# Fitting a helical minibinder to a GNAT acetyltransferase

The starting design is an 89-residue, three-helix minibinder set against a bacterial acetyltransferase of the GNAT family.

Target sequence: MFRPASPTETPVLVALAAATGIFQPQEAELLLGGVLDDLHAGRLGEGHSAQVWTDSADGPPVGWVYFAPTAKADGVWDLWWIGVAPNRQGQGVGDELLRFVENHVRSAGGRLLLIETSSTPAFDPVRRFYAKRGYSECGVVPDFYAEGDGKVIYAKKIAAPV

Starting design: SEEDEEEEEEEIEELMDELAELMKDLRDLFLEIEEAEEDGDEDVEELKEEYAELKKEFKRLFKYAREKFGGNPLYPELLKRLFNRYFKQ

Here is the predicted structure of the unmutated complex.
Amino acid sequence: MFRPASPTETPVLVALAAATGIFQPQEAELLLGGVLDDLHAGRLGEGHSAQVWTDSADGPPVGWVYFAPTAKADGVWDLWWIGVAPNRQGQGVGDELLRFVENHVRSAGGRLLLIETSSTPAFDPVRRFYAKRGYSECGVVPDFYAEGDGKVIYAKKIAAPV
Amino acid sequence: SEEDEEEEEEEIEELMDELAELMKDLRDLFLEIEEAEEDGDEDVEELKEEYAELKKEFKRLFKYAREKFGGNPLYPELLKRLFNRYFKQ
Repeated sequence: MFRPASPTETPVLVALAAATGIFQPQEAELLLGGVLDDLHAGRLGEGHSAQVWTDSADGPPVGWVYFAPTAKADGVWDLWWIGVAPNRQGQGVGDELLRFVENHVRSAGGRLLLIETSSTPAFDPVRRFYAKRGYSECGVVPDFYAEGDGKVIYAKKIAAPV
Repeated sequence: SEEDEEEEEEEIEELMDELAELMKDLRDLFLEIEEAEEDGDEDVEELKEEYAELKKEFKRLFKYAREKFGGNPLYPELLKRLFNRYFKQ
């Protein structure tokens, strides 16, 4: 079940992100925690959302997403963060998280959802995850994260009801 | 004025660039600490102290940026650029 992230959950959500092993601990603490702090303080503007998925109403966060409109690009949205607790990966939670974001974007009148990820072999499963779900690779910025580690841009057109 | 808005936006960009440099230094130091721990290097505690001080500097600068510029419409955009340097989906 989905619900908005509460300010008191920032430490748990940061810890979940760090536990994925993709980031160094300070990156999750300082950047992701900082973004959540700004969200809860109202500094980020309309449309910014942090949503948590739980097995039950009183249960701990199992996965969460952060997404927001793209500045100065009408109808375009960015997925900033998507993550699932390591012991729950491969069980369809990521699909539920993506589906929630896509439905939210559609309901808001959005037309395009962008995702940025790594070009390295370690991210092959992540890139396949998006490709299998209708996201198309639309660009690569070489060496964006580091030498040999480029930014791969995925996009999915969100069909709006007419 | 338009000129004042341009100066403020440049200042936000400079602060975000400084935050990015601090994060790069933190990444480098984190790896150095891991290597020192694996090697049993006696300097590991000094490295950890340096890492802790750099995190405090990052937090102070970030707090300054949000307190001074958190109402500026460019702030969320530049925060996203900083975030996107490190967060891969």

Binder helices 1 and 2 lie along the target's largely helical stretch from Q24 to D38, which mixes acidic and hydrophobic side chains. Helix 3 covers target L31, V35 and W80, and the binder's tail reaches the strands carrying target W81 and E116.

All structures and effects on binding here are computed, not measured. Each trial makes swaps in the incumbent, the best binder so far, and they carry forward only if predicted binding improves.

## Around the target's leucines and strands

Trial 1. Is the M23R+L82H variant's binding stronger or weaker?

Result: Much weaker, by prediction. In the incumbent, M23 rests against target E27, L30 and L31, and binder L82 also meets that L31. The variant cannot be placed reliably, so its contacts are unknown. Burying charged or polar groups against leucines is probably costly.

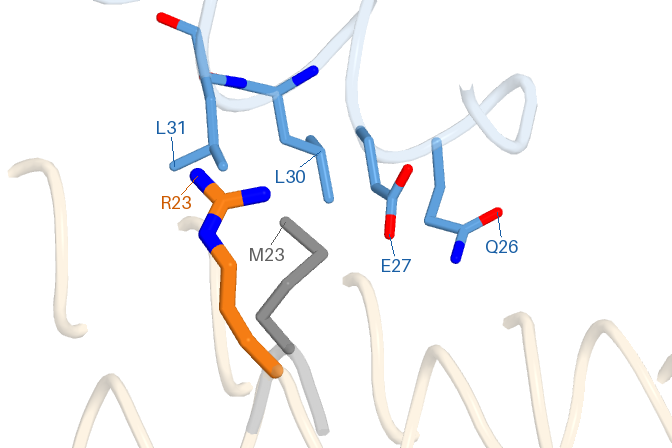
M23R, overlaid on the earlier pose, with the old side chain gray, the new one orange, and target Q26, E27, L30 and L31 blue. These views use one predicted model apiece and draw its polar contacts as dashes; some don't hold up in repeat predictions, and the text doesn't count them.

Trial 2. Does Y51L+R85K+F87I sacrifice binding strength?

Result: No, predicted strength is preserved. Y51L gives up a hydrogen bond to target Q26, while K85 settles against target F144, which the arginine only grazed. I87 leaves target E27 but keeps F23, L31, L32 and W81, suggesting that this hydrophobic patch does not require an aromatic partner.

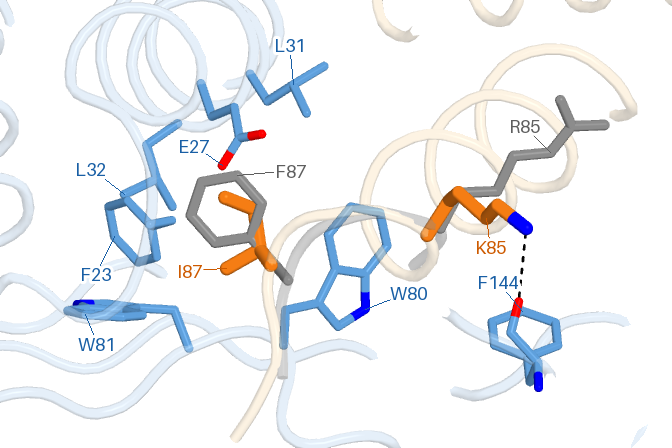
F87I and R85K among target F23, L31, L32, W81 and F144.

Trial 3. Suppose someone swaps in M23R+F87L+K88P. Is that an upgrade?

Result: No, a large predicted downgrade, with no dependable placement on the target. Binder K88 normally pairs with target D149 and lies against F123 and Y145. Proline removes that charge and restricts the backbone. M23R, shared with trial 1, is also suspect, though neither trial isolates it.

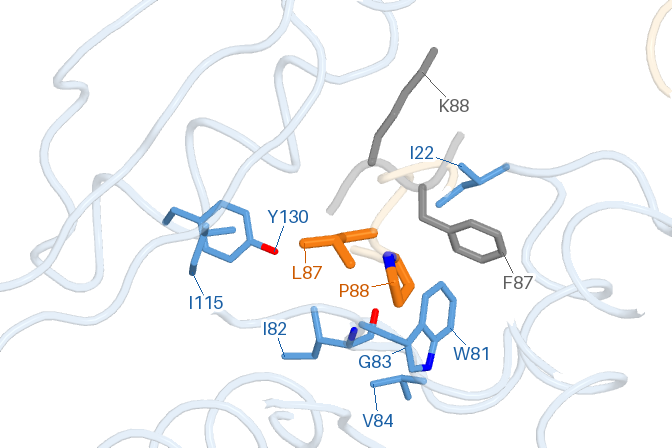
F87L and K88P, overlaid on the earlier pose, near target I22, W81, I82 and Y130.

Trial 4. Does F30H+Q89W hold the target more tightly?

Result: Seemingly not; its modelled grip loosens. Binder Q89 hydrogen-bonds to the backbone of target W80, I82 and E116, whereas tryptophan lies against target I22, F23 and F123. H30 keeps target Q24 but loses P25. The new hydrophobic contact may not repay these losses.

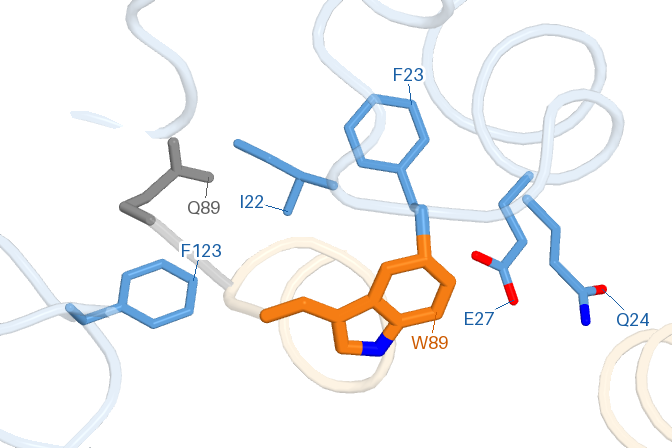
Q89W beside target I22, F23 and F123, with the old binder overlaid on the new pose.

## Along the target's acidic stretch

Trial 5. Which word fits binding with L31G+K55E+F87I: stronger or weaker?

Result: Weaker, as computed. K55E replaces a salt bridge to target E29 with a nearby like charge. Binder position 31 only skims target Q24 either way, but glycine may destabilize helix 1. I87 sits as in trial 2, making the other swaps likelier causes.

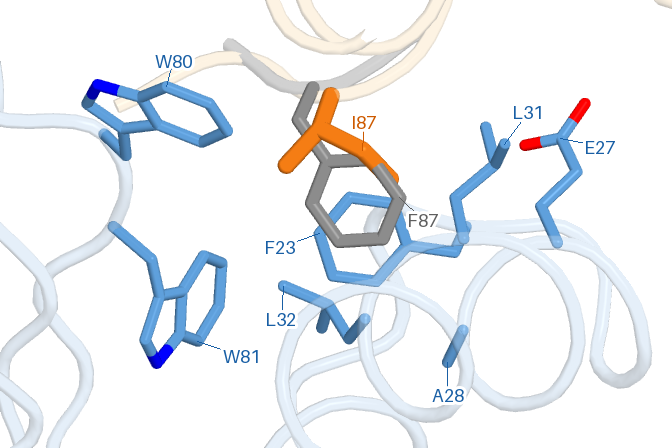
F87I against target F23, L31, L32 and W81.

Trial 6. Does Y75L+R85Y sacrifice binding strength?

Result: Yes, the predicted loss is large. Binder Y75 hydrogen-bonds to target D38 and leans on L44, and leucine has no hydroxyl for that bond. R85 only brushes target F144 and Y145, where a rigid ring might fit poorly. With no trustworthy bound arrangement for the variant, both explanations are tentative.

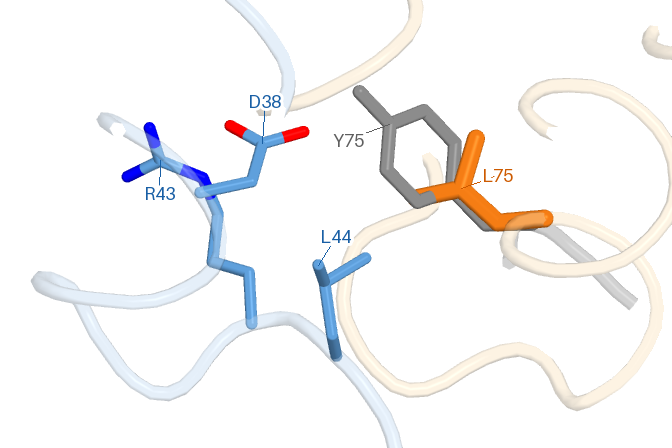
Y75L near target D38, R43 and L44.

Trial 7. Would swapping in F30Y+E77I be an upgrade?

Result: No, the prediction is more of a wash. Y30 covers target Q24 and P25 as phenylalanine does, and I77 still touches target A71. The preserved ring probably maintains the fit against proline.

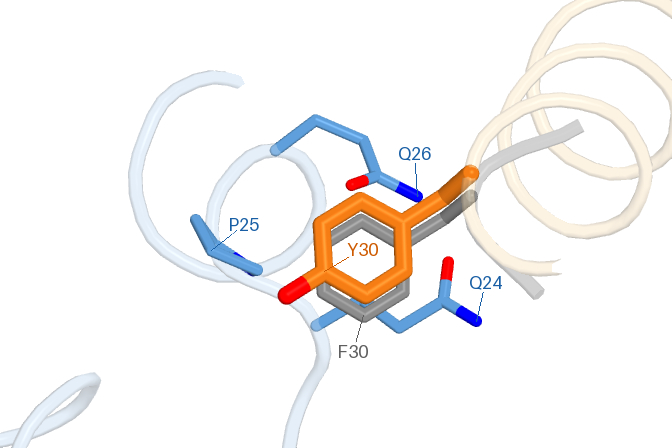
F30Y beside target Q24, P25 and Q26.

Trial 8. Does F62R+N84S hold on more tightly?

Result: Seemingly yes; predicted binding improves, and this variant becomes the incumbent. Where F62 simply rests on target G34, arginine also hydrogen-bonds to its backbone and forms a salt bridge with target D38. S84 retains the hydrogen bond to target E116. Elsewhere, binder E77 and K80 gain salt bridges to target K72 and E116, respectively. Better charge pairing is a plausible cause, but neither swap can be credited alone.

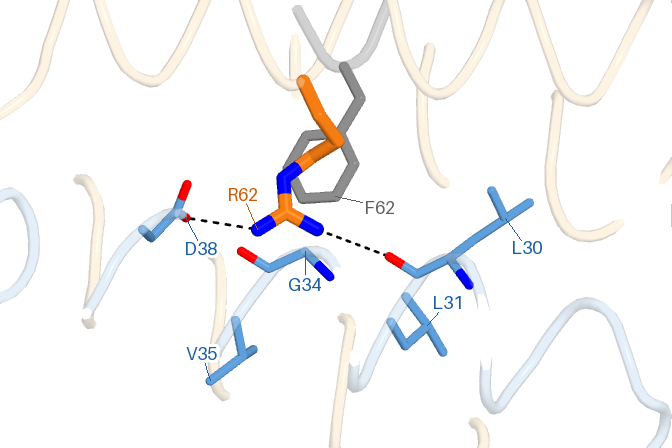
F62R alongside target G34, V35 and D38.

Trial 9. Pick the word for binding with L26F+F30Q+Y86M: stronger or weaker?

Result: Far weaker in the prediction. L26F shifts its contact from target Q26 to L30, Q30 loses target P25, and M86 keeps target L31 but leaves E27. Removing the rings at binder positions 30 and 86 may cost more packing than the new ring supplies.

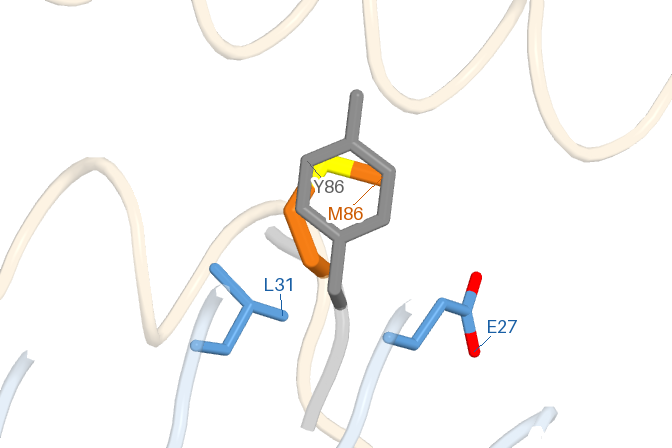
Y86M next to target E27 and L31.

## The tryptophan patch and its surroundings

Trial 10. Does K80R+F83I give up binding strength?

Result: No, computed strength holds. R80 stays against target W80 and forms salt bridges with both D78 and E116, where lysine bridges only to E116. I83 keeps target L31, V35 and W80 but no longer reaches L32, and binder S84 loses its hydrogen bond. Gains and losses may cancel.

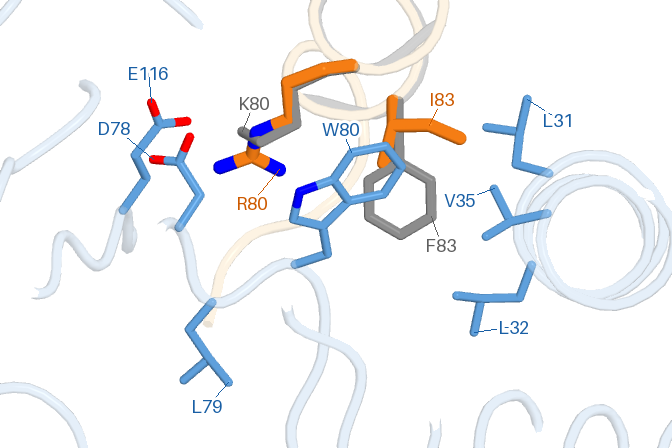
F83I and K80R among target L31, V35, D78, W80 and E116.

Trial 11. Suppose Y51L+R62L+F87M goes in. Is that an upgrade?

Result: No, a predicted wash. Neither leucine holds a steady contact, so the bonds from these positions to target Q26, G34 and D38 vanish. M87 keeps target F23, L31 and L32 but loses E27 and W81. Binder R66 picks up a hydrogen bond to target G34, though the contacts do not fully explain why so much loss is tolerated.

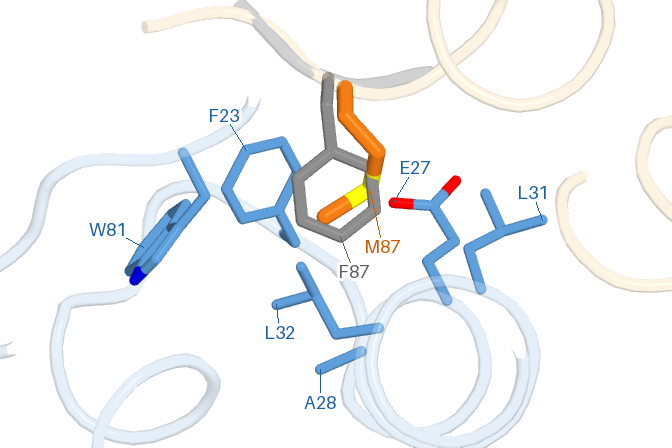
F87M near target F23, L31, L32 and W81.

Trial 12. Does F30V+F58L+K88T grip the target more tightly?

Result: Seemingly not; its modelled grip loosens greatly. T88 touches only target Y145, giving up lysine's salt bridge to D149 and its contact with T117, S118 and F123. V30 loses target P25, while L58 still meets target L30. The smaller side chains probably fall short of their partners.

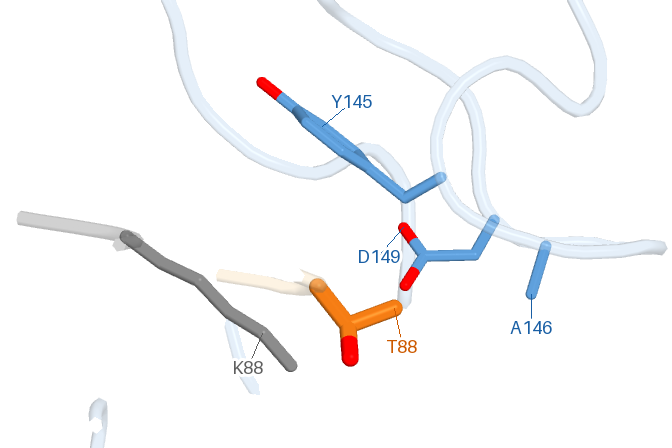
K88T by target Y145, A146 and D149, with the old binder overlaid on the new pose.

Trial 13. Is binding stronger or weaker with E67D+L79F+Y86Q?

Result: Much weaker, as modelled. The binder shifts, and Q86 meets target W81 instead of E27 and L31. F79 still touches target V35, while D67 loses a marginal contact with target R43. Added bulk at binder position 79 or the missing ring at 86 could drive the movement.

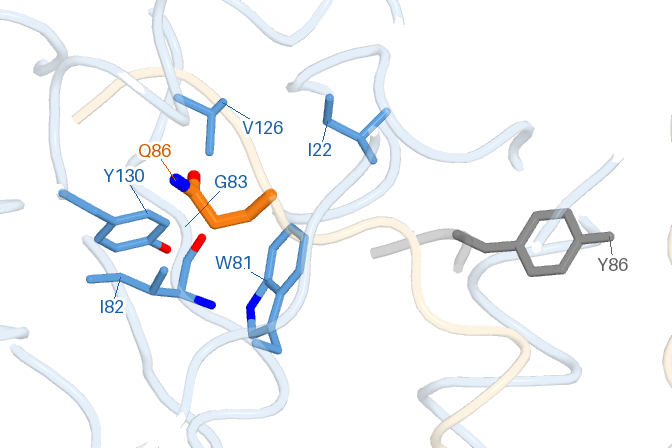
Y86Q near target I22, W81, I82 and Y130, with the old binder overlaid on the new pose.

## The faces of binder helices 1 and 3

Trial 14. Does R27M+E77D sacrifice binding strength?

Result: Yes, a great deal of predicted strength. Methionine touches target Q26 and E27 but cannot reproduce arginine's salt bridge to E27. The shorter D77 loses the bridge to target K72, and binder F30 slips off target Q24 and P25. Since position 77 tolerates losing its charge in trial 7, R27M seems the likelier cause.

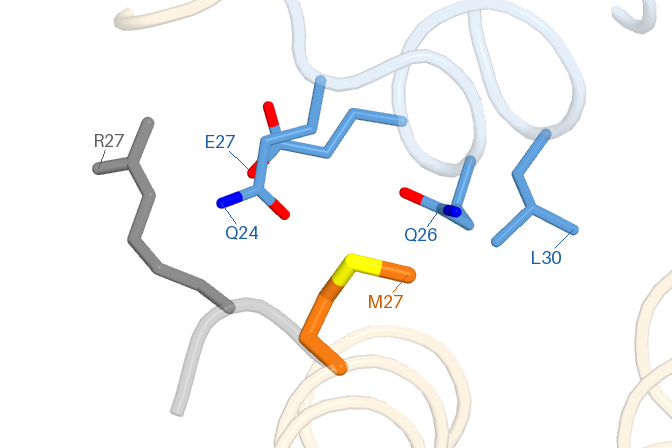
R27M among target Q24, Q26, E27 and L30.

Trial 15. Would F30Y+K80R be an upgrade for binding?

Result: No, it computes as a wash. Y30 preserves the contact with target Q24 and P25. R80 adds a salt bridge to target D78, but binder R62 lets go of target G34 and D38, perhaps offsetting the gain.

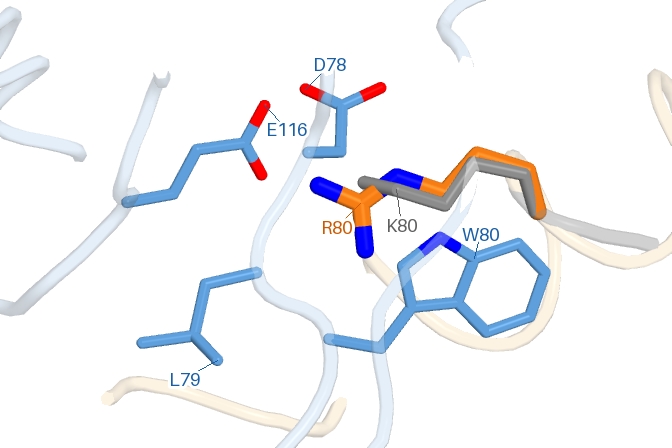
K80R beside target D78, W80 and E116.

Trial 16. Does E77I+F83I hold the target more tightly?

Result: Seemingly not; its predicted grip stays similar. I77 keeps target A71 without the bridge to K72, and I83 keeps target L31, V35 and W80 without L32. Binder S84 loses its bond to target E116. The remaining hydrophobic contact appears sufficient.

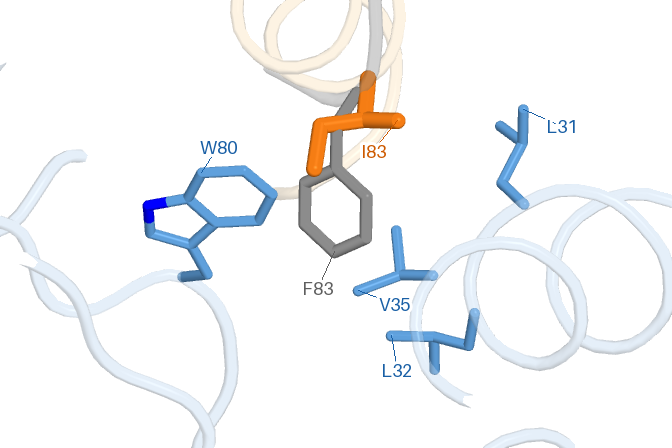
F83I with target L31, L32, V35 and W80.

Trial 17. Which word fits binding with E77I+F83I+F87I: stronger or weaker?

Result: Stronger, by prediction, making this the incumbent. I77 and I83 sit as in trial 16, while I87 leaves target E27 and keeps F23, L31, L32 and W81. Only F87I separates the two variants, so it helps in this setting, although trials 2 and 5 include it without improving. Isoleucines at binder positions 83 and 87 may fit well together, and binder S84 keeps its hydrogen bond here, but the contacts leave the cause uncertain.

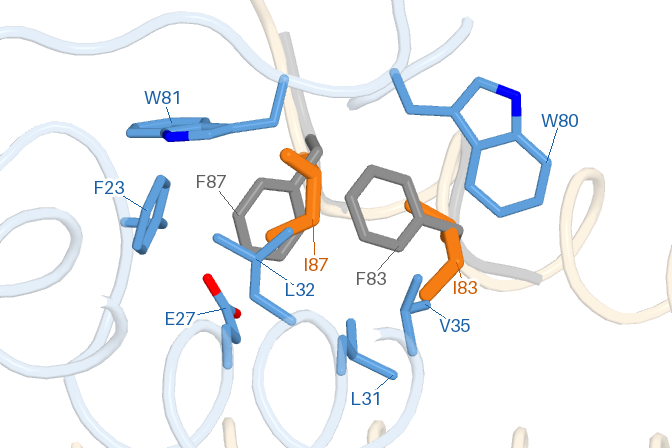
F87I and F83I against target F23, L31, L32, V35, W80 and W81.

## The whole interface

The best design overall comes from trial 17 and differs from the start by F62R+E77I+F83I+N84S+F87I.

Final design: SEEDEEEEEEEIEELMDELAELMKDLRDLFLEIEEAEEDGDEDVEELKEEYAELKKEFKRLRKYAREKFGGNPLYPILLKRLISRYIKQ

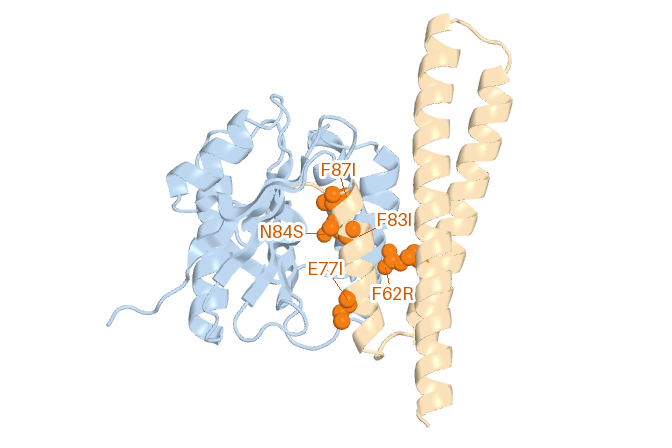
The final complex, with the target pale blue, the binder pale orange, and side chains that differ from the start as orange spheres.

The predictions favor a hydrophobic center, with binder M23, L79, L82, I83, Y86 and I87 covering the surface formed by target F23, L30, L31, L32, V35, W80 and W81. Isoleucines at 83 and 87 do best together, in a design that also carries I77. Binder position 30 appears to want phenylalanine or tyrosine against target P25, since every variant with another residue there fares worse, though always alongside other swaps.

Around that center, the predictions favor positive side chains facing the target's acids: binder R27 at E27, K55 and K59 at E29, R62 and R66 at D38, lysine or arginine 80 at E116, and K88 at D149. They also favor keeping the hydrogen bonds of binder Y75 and Q89. Binder positions 51, 62 and 77 are more forgiving.

The changes to avoid, all inferred from combined swaps, are polar groups in the hydrophobic center, an acid facing target E29, extra bulk at binder 79 or 89, and loss of the long positive side chains at binder 27 and 88.